# Designing a minibinder against calpastatin

The target is a bacterial calpastatin, possibly a single domain of it.

Target sequence: MNDTFDLNRFIDAQRAVYPDVLEELRSGRKRSHWMWFIFPQLAGLGHSETARFYAISGAAEATAYLNNPLLGARLLECTRTVLEHSGQSAKAMFGTPDDMKLRSCTTLFANVAPEQMCFQQVLDRFFHGDSDEKTIALLEHPL

Starting binder: MRRRNDDDDYWSAEAEEREEEEMLAELRARLERRLRRGDLDDADIEAFLRLIRFLERDAARRRR

A model of the two together, with the target as the first chain:
Amino acid sequence: MNDTFDLNRFIDAQRAVYPDVLEELRSGRKRSHWMWFIFPQLAGLGHSETARFYAISGAAEATAYLNNPLLGARLLECTRTVLEHSGQSAKAMFGTPDDMKLRSCTTLFANVAPEQMCFQQVLDRFFHGDSDEKTIALLEHPL
Amino acid sequence: MRRRNDDDDYWSAEAEEREEEEMLAELRARLERRLRRGDLDDADIEAFLRLIRFLERDAARRRR
């Protein structure tokens, strides 16, 4: 299997936890740590080795992530599950800073896949339509 | 209403290192629980161990 971006790093990490991730999201409250490989963020935002390891390198990798039949389906499933809890704040569901990681992730994927309405819907319903400006800047001016 | 802090306090290296240590503890506990139940196949176990070993190596580098 071709893996130009090493997307298997996400698949491997998710294999350990994915049923628990869905259970927590369906309950409306994140109870454990999995943001970096379930709602990945663009490179240039995180500081630790783990954050950098799971960072999305750019628009081409984000597109490949969505086109991966497992990873793309899971990201859409998780995002749509978040939208089922639009009556809560992102802070109540995720805590801080994971609420901000959600904004960064959905900004990235709304930008590279605007036909997937759920990403912009998260921004609209949980973040007043406000994109993560750092993510936008990094997409416009890649490192 | 509190000022939103979406910069250094939320994304600092120190906060991320704490998250990594907490994640490692969670993964170890989850693996132990699943092993006792006997509901893991070999690929599941390998996935847990790869992630645990990755986090342990990162933690070891920081302690140097």

Every structure and binding outcome here is a computed prediction, and none is measured.

## The binder's first helix and leading loop

How would binding shift with Glu20Leu + Arg30Leu + Arg34Tyr + Asp41Pro? It would probably weaken greatly. Leu20 cannot make glutamate's hydrogen bonds to target Ser48 and Thr50, while Leu30 and Pro41 give up salt bridges to target Asp20 and Arg15. Tyr34's new hydrogen bond to target Asp20 apparently cannot compensate. The starting binder remains the baseline.

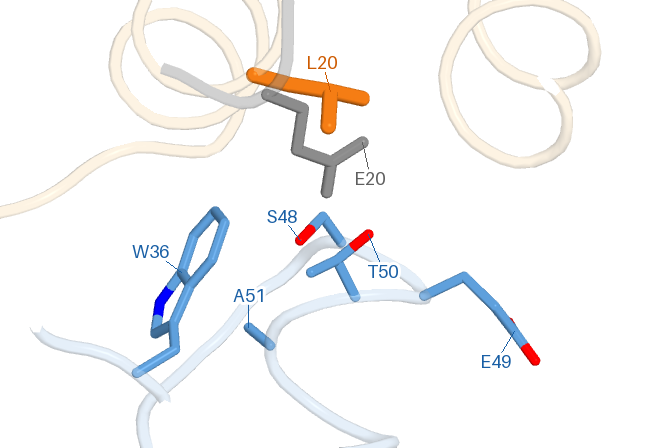
Glu20Leu beside target Trp36, Ser48 and Thr50, with the old side chain gray, the new one orange and target residues blue. Throughout, dashed lines are the polar contacts of just the one model drawn; only those that persist from model to model count as bonds in the text.

What is the predicted effect of Trp11Tyr + Ser12Asn + Ala47Ser? Positive, and this variant becomes the baseline. In the binder's loop, Tyr11 keeps packing against target Leu45, Gly46 and Lys101 and adds a hydrogen bond to Ser104, plausibly through its hydroxyl. The other mutations leave their contacts unchanged, though neither can be ruled out.

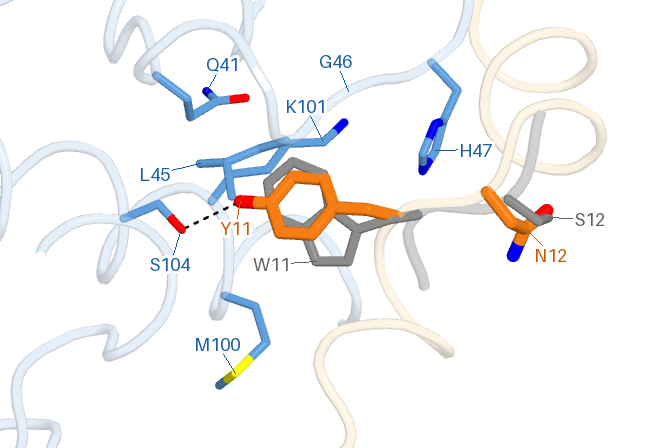
Trp11Tyr + Ser12Asn near target Leu45, His47 and Ser104.

True or false: Tyr10Asp + Glu16Asp + Glu19Asp + Glu20Asp strengthens binding. False; predicted binding gets far weaker. Aspartate is one carbon shorter than glutamate, and binder position 16 loses its hydrogen bonds to target His47 and Ser48, while position 20 loses its own to Ser48. Reach seems to matter beyond charge, despite Asp10's new salt bridge to target Lys134.

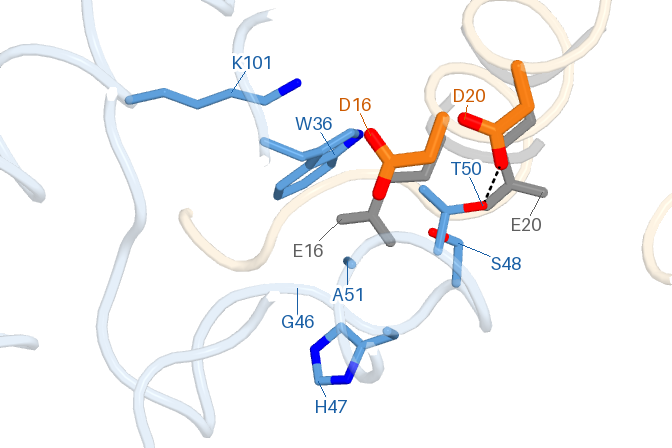
Glu16Asp + Glu20Asp near target Trp36, Ser48 and Thr50.

## Both helices, around target Arg15 and His33

What consequence does Glu22Phe + Arg34Met + Arg50Glu have? Binding is predicted to weaken. Phe22 still lies against target His33 but cannot hydrogen-bond to it, and Met34 lets go of target Ala16's backbone. Reversing the charge at binder position 50 removes a salt bridge to target Asp12, a plausible cost.

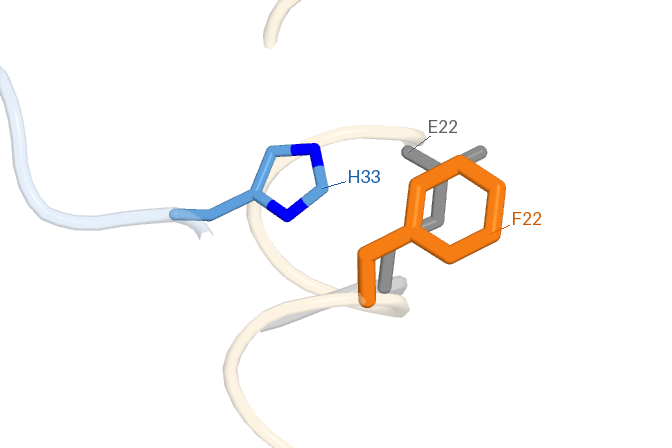
Glu22Phe beside target His33.

Is Glu17His + Asp44Glu an upgrade? Yes, a predicted upgrade, and both mutations join the baseline. The contacts hardly explain it: His17 only grazes target Ser48, and Glu44 loses a salt bridge to target Arg15. Binder Ser47 does gain a hydrogen bond to target Asp12's backbone.

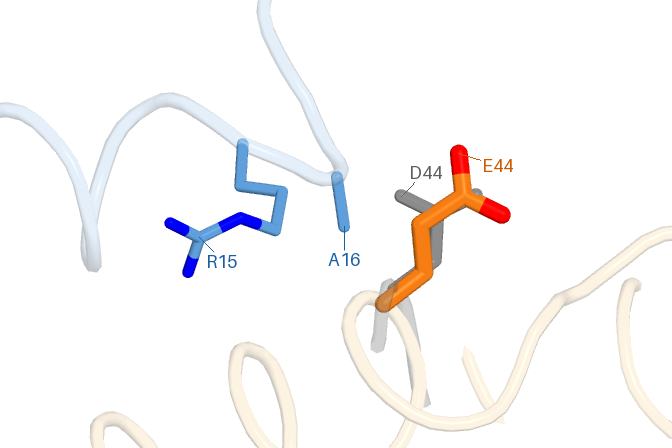
Asp44Glu near target Arg15 and Ala16.

What would happen to binding with Arg4Lys + Ala13Ser + Glu26Phe? It would likely weaken sharply. Binder positions 4 and 13 scarcely engage the target, so suspicion falls on Glu26, in helix 1. It hydrogen-bonds to both the side chain and backbone of target His33, and phenylalanine can do neither.

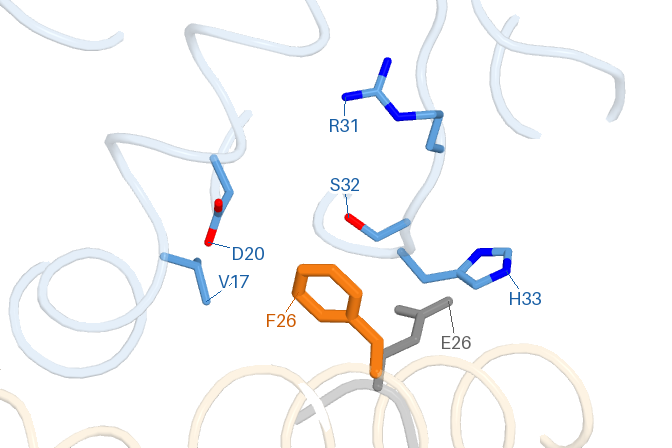
Glu26Phe near target Asp20, Ser32 and His33.

What is the expected effect of Glu20Gln + Glu26Asn? Strongly negative. Gln20 keeps most of its contacts, losing only the bond to target Thr50's backbone, whereas the shorter Asn26 leaves target His33 altogether. Polarity alone seems insufficient at position 26, though both mutations also remove a negative charge.

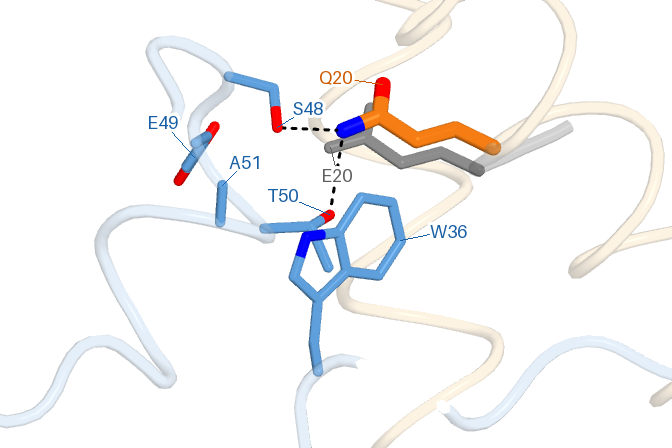
Glu20Gln near target Trp36, Ser48 and Thr50.

True or false: Ala13Gly + Glu26Ser + Ser47Asp + Phe48His improves binding. False; the prediction is far worse, and the binder cannot be placed reliably, so its new contacts are unknown. Losing Glu26 may hurt, as may putting an acid where Ser47 meets target Asp12, or a more polar ring where Phe48 meets target Ala16.

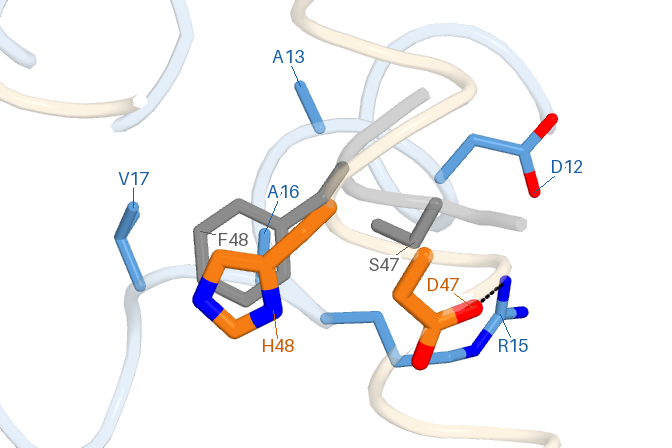
Ser47Asp + Phe48His near target Asp12, Arg15 and Ala16.

What does Leu27Ile + Phe54Trp + Leu55Glu do to binding? Modelled binding becomes much weaker. On helix 2, Trp54 still rests against target Thr50 and Phe53, but binder Met23 and Leu51 lose contact with target Trp36 and Phe37, respectively. Added bulk and charge may unsettle this hydrophobic cluster.

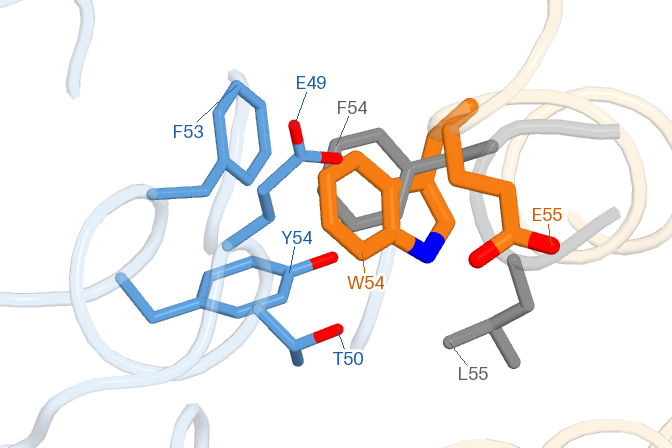
Phe54Trp + Leu55Glu near target Glu49, Thr50 and Phe53.

Does Glu26Arg + Arg30Lys + Arg61Val count as an upgrade? No, it is predicted to be a large downgrade. Arg26 bonds to target Arg31's backbone and abandons His33. Lys30 keeps the salt bridge to target Asp20 but loses the hydrogen bond to Ser32, perhaps because it lacks arginine's branched tip. Val61 makes no lasting contact.

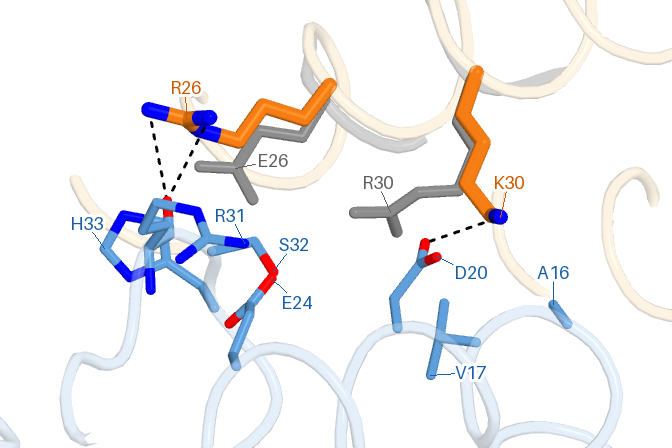
Arg30Lys + Glu26Arg near target Asp20, Arg31, Ser32 and His33.

## The target's stretch from Leu45 to Thr50 and its neighbors

How would binding respond to Tyr11Phe + Glu16Asp? It would probably weaken. Phe11 packs broadly but loses hydrogen bonds to target Ser104 and His47. Asp16 keeps a bond to target Ser48's side chain yet misses the His47 and Ser48 backbone. Packing seems a poor substitute for these bonds.

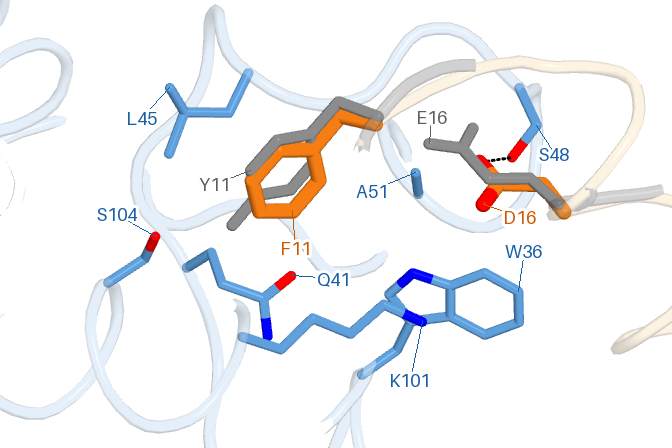
Tyr11Phe + Glu16Asp near target Leu45, Ser48 and Ser104.

What effect is computed for Asn5Phe + Ala13Leu + Asp58Asn + Arg64Gln? Positive, and all four enter the baseline. Phe5 reaches target Arg103, and the larger Leu13 settles against target His47 and Ser48. Asn58 removes a negative charge beside target Glu49 and hydrogen-bonds to Thr50, while Gln64 stays clear. Better packing and less repulsion may both contribute.

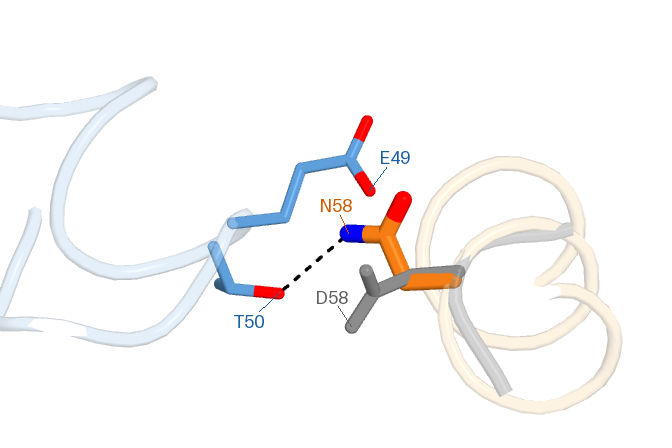
Asp58Asn beside target Glu49 and Thr50.

True or false: Glu19Gln + Met23Ala + Arg30Ile tightens binding. False; binding is expected to weaken. Gln19 escapes repulsion from target Asp98 but trades its salt bridge to Lys101 for a hydrogen bond. The small Ala23 no longer reaches target Phe37, and Ile30 forfeits bonds to target Asp20 and Ser32. These losses probably outweigh the relief.

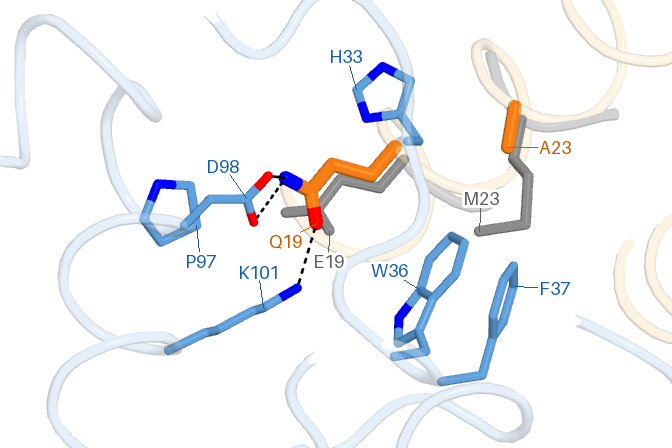
Glu19Gln + Met23Ala near target His33, Phe37, Asp98 and Lys101.

What follows from Arg3Glu + Phe5Asn + Tyr11Arg + Asn58Asp? Predicted binding becomes weaker. Arg11 hydrogen-bonds to target Gln41 and Ser104 but stops packing against the similarly charged Lys101. Asp58 again puts an acid beside target Glu49, and neither Glu3 nor Asn5 holds a contact. Unfavorable charge pairing is a plausible cause.

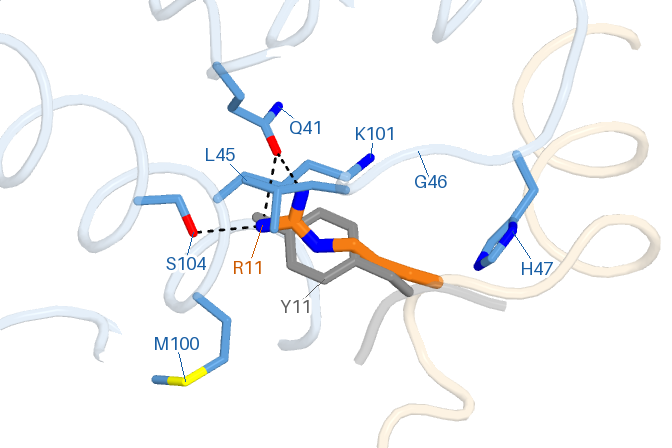
Tyr11Arg near target Gln41, Lys101 and Ser104.

Is Tyr10Lys + Arg30Tyr an upgrade? No, a predicted downgrade. Without a ring, Lys10 touches target Met100 but no longer Thr96 or Pro97. Tyr30 swaps the salt bridge to target Asp20 for a hydrogen bond and, like every replacement tried there, loses target Ser32.

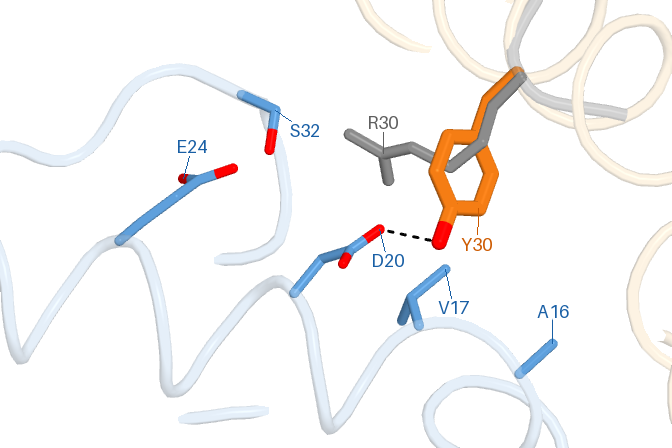
Arg30Tyr near target Val17, Asp20 and Ser32.

How would binding change with Glu16Asp + Glu20Ile + Glu26Asp? It would likely weaken greatly. Asp16 again misses the target backbone, and Ile20 packs against target Trp36 and Thr50 without hydrogen bonds. Asp26 retains only its bond to target His33's backbone. Much of helix 1's polar network disappears at once.

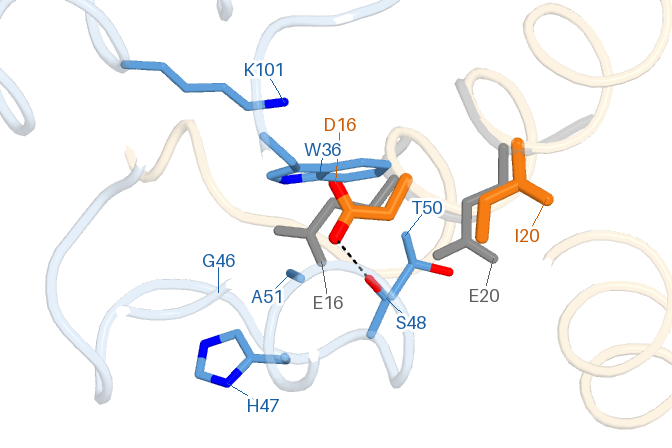
Glu16Asp + Glu20Ile near target Trp36, Ser48 and Thr50.

## The target's surface from Thr96 to Arg103, and His33

What is the predicted effect of Tyr10Phe + Glu22Gln? Neutral, so the baseline stays. Phe10 covers target Thr96, Pro97 and Met100 as tyrosine does, and Gln22 keeps the hydrogen bond to target His33. The hydroxyl and the charge both appear dispensable here.

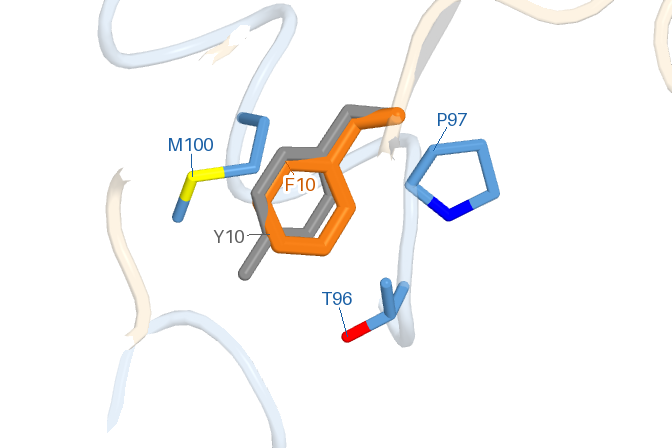
Tyr10Phe beside target Thr96, Pro97 and Met100.

True or false: Glu19Tyr + Glu20Asp + Glu22Met strengthens binding. False; predicted binding is essentially unchanged, and the baseline stays. Tyr19 gives up the salt bridge to target Lys101 but hydrogen-bonds to Asp98 and the Met35 backbone. That may offset Asp20 losing target Trp36 and Ser48, and Met22 losing its hydrogen bond to target His33.

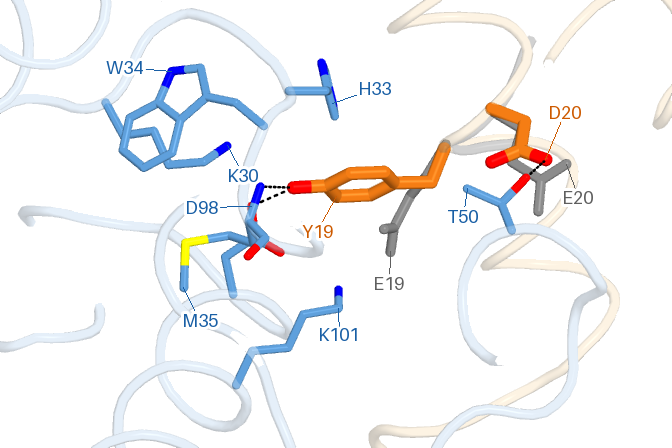
Glu19Tyr + Glu20Asp near target His33, Met35, Thr50 and Asp98.

What consequence does Arg3Ser + Phe5Asn + Ala60Glu have? Essentially none is predicted, and the baseline is kept. Binder positions 3 and 60 make no lasting contact before or after. Asn5 loses the packing against target Arg103, suggesting that Phe5 contributes little.

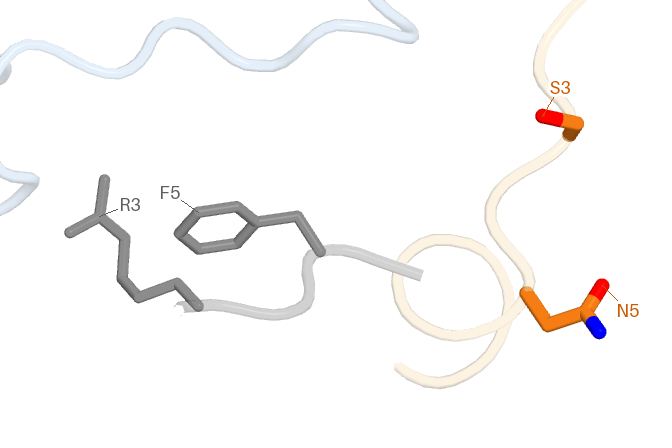
Phe5Asn + Arg3Ser, with the old binder laid onto the new pose and no target residue close enough to draw.

## The whole interface

The best design carries Asn5Phe + Trp11Tyr + Ser12Asn + Ala13Leu + Glu17His + Asp44Glu + Ala47Ser + Asp58Asn + Arg64Gln. It is predicted to bind far better than the starting binder, with a confidently modelled interface.

Final binder: MRRRFDDDDYYNLEAEHREEEEMLAELRARLERRLRRGDLDDAEIESFLRLIRFLERNAARRRQ

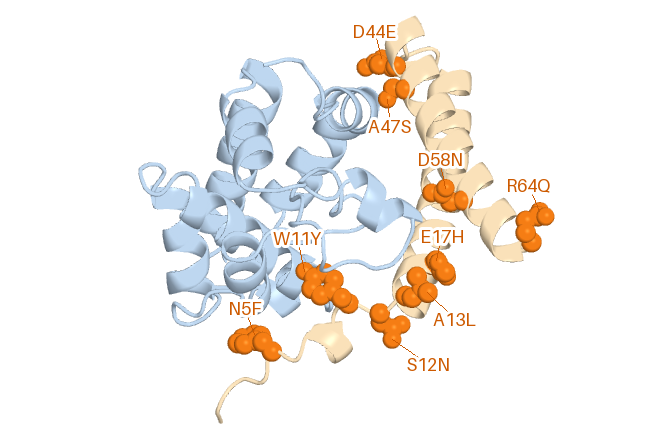
The final complex, with the target pale blue, the binder pale orange and side chains that differ from the start as orange spheres.

Since mutations come in groups, preferences at single positions are inferences. The predictions favor long polar side chains along binder helix 1: Glu16 for target His47 and Ser48, Glu26 for target His33, and Arg30 for target Asp20 and Ser32. Every variant replacing one of these fares worse. Glu20 suits target Ser48 and Thr50, although aspartate is tolerated alongside Tyr19 and Met22.

In the binder's loop, they favor an aromatic ring at position 10 and a tyrosine at 11, whose hydroxyl can reach target Ser104. Binder Leu13, Met23, Phe48, Leu51 and Phe54 supply hydrophobic packing. On helix 2, Arg50 complements target Asp12, and neutral Asn58 suits the spot beside target Glu49.

The predictions argue against shortening the side chains at binder positions 16 and 26, trading polar anchors for hydrophobic residues, adding bulk and charge together at 54 and 55, and placing an acid against target Glu49.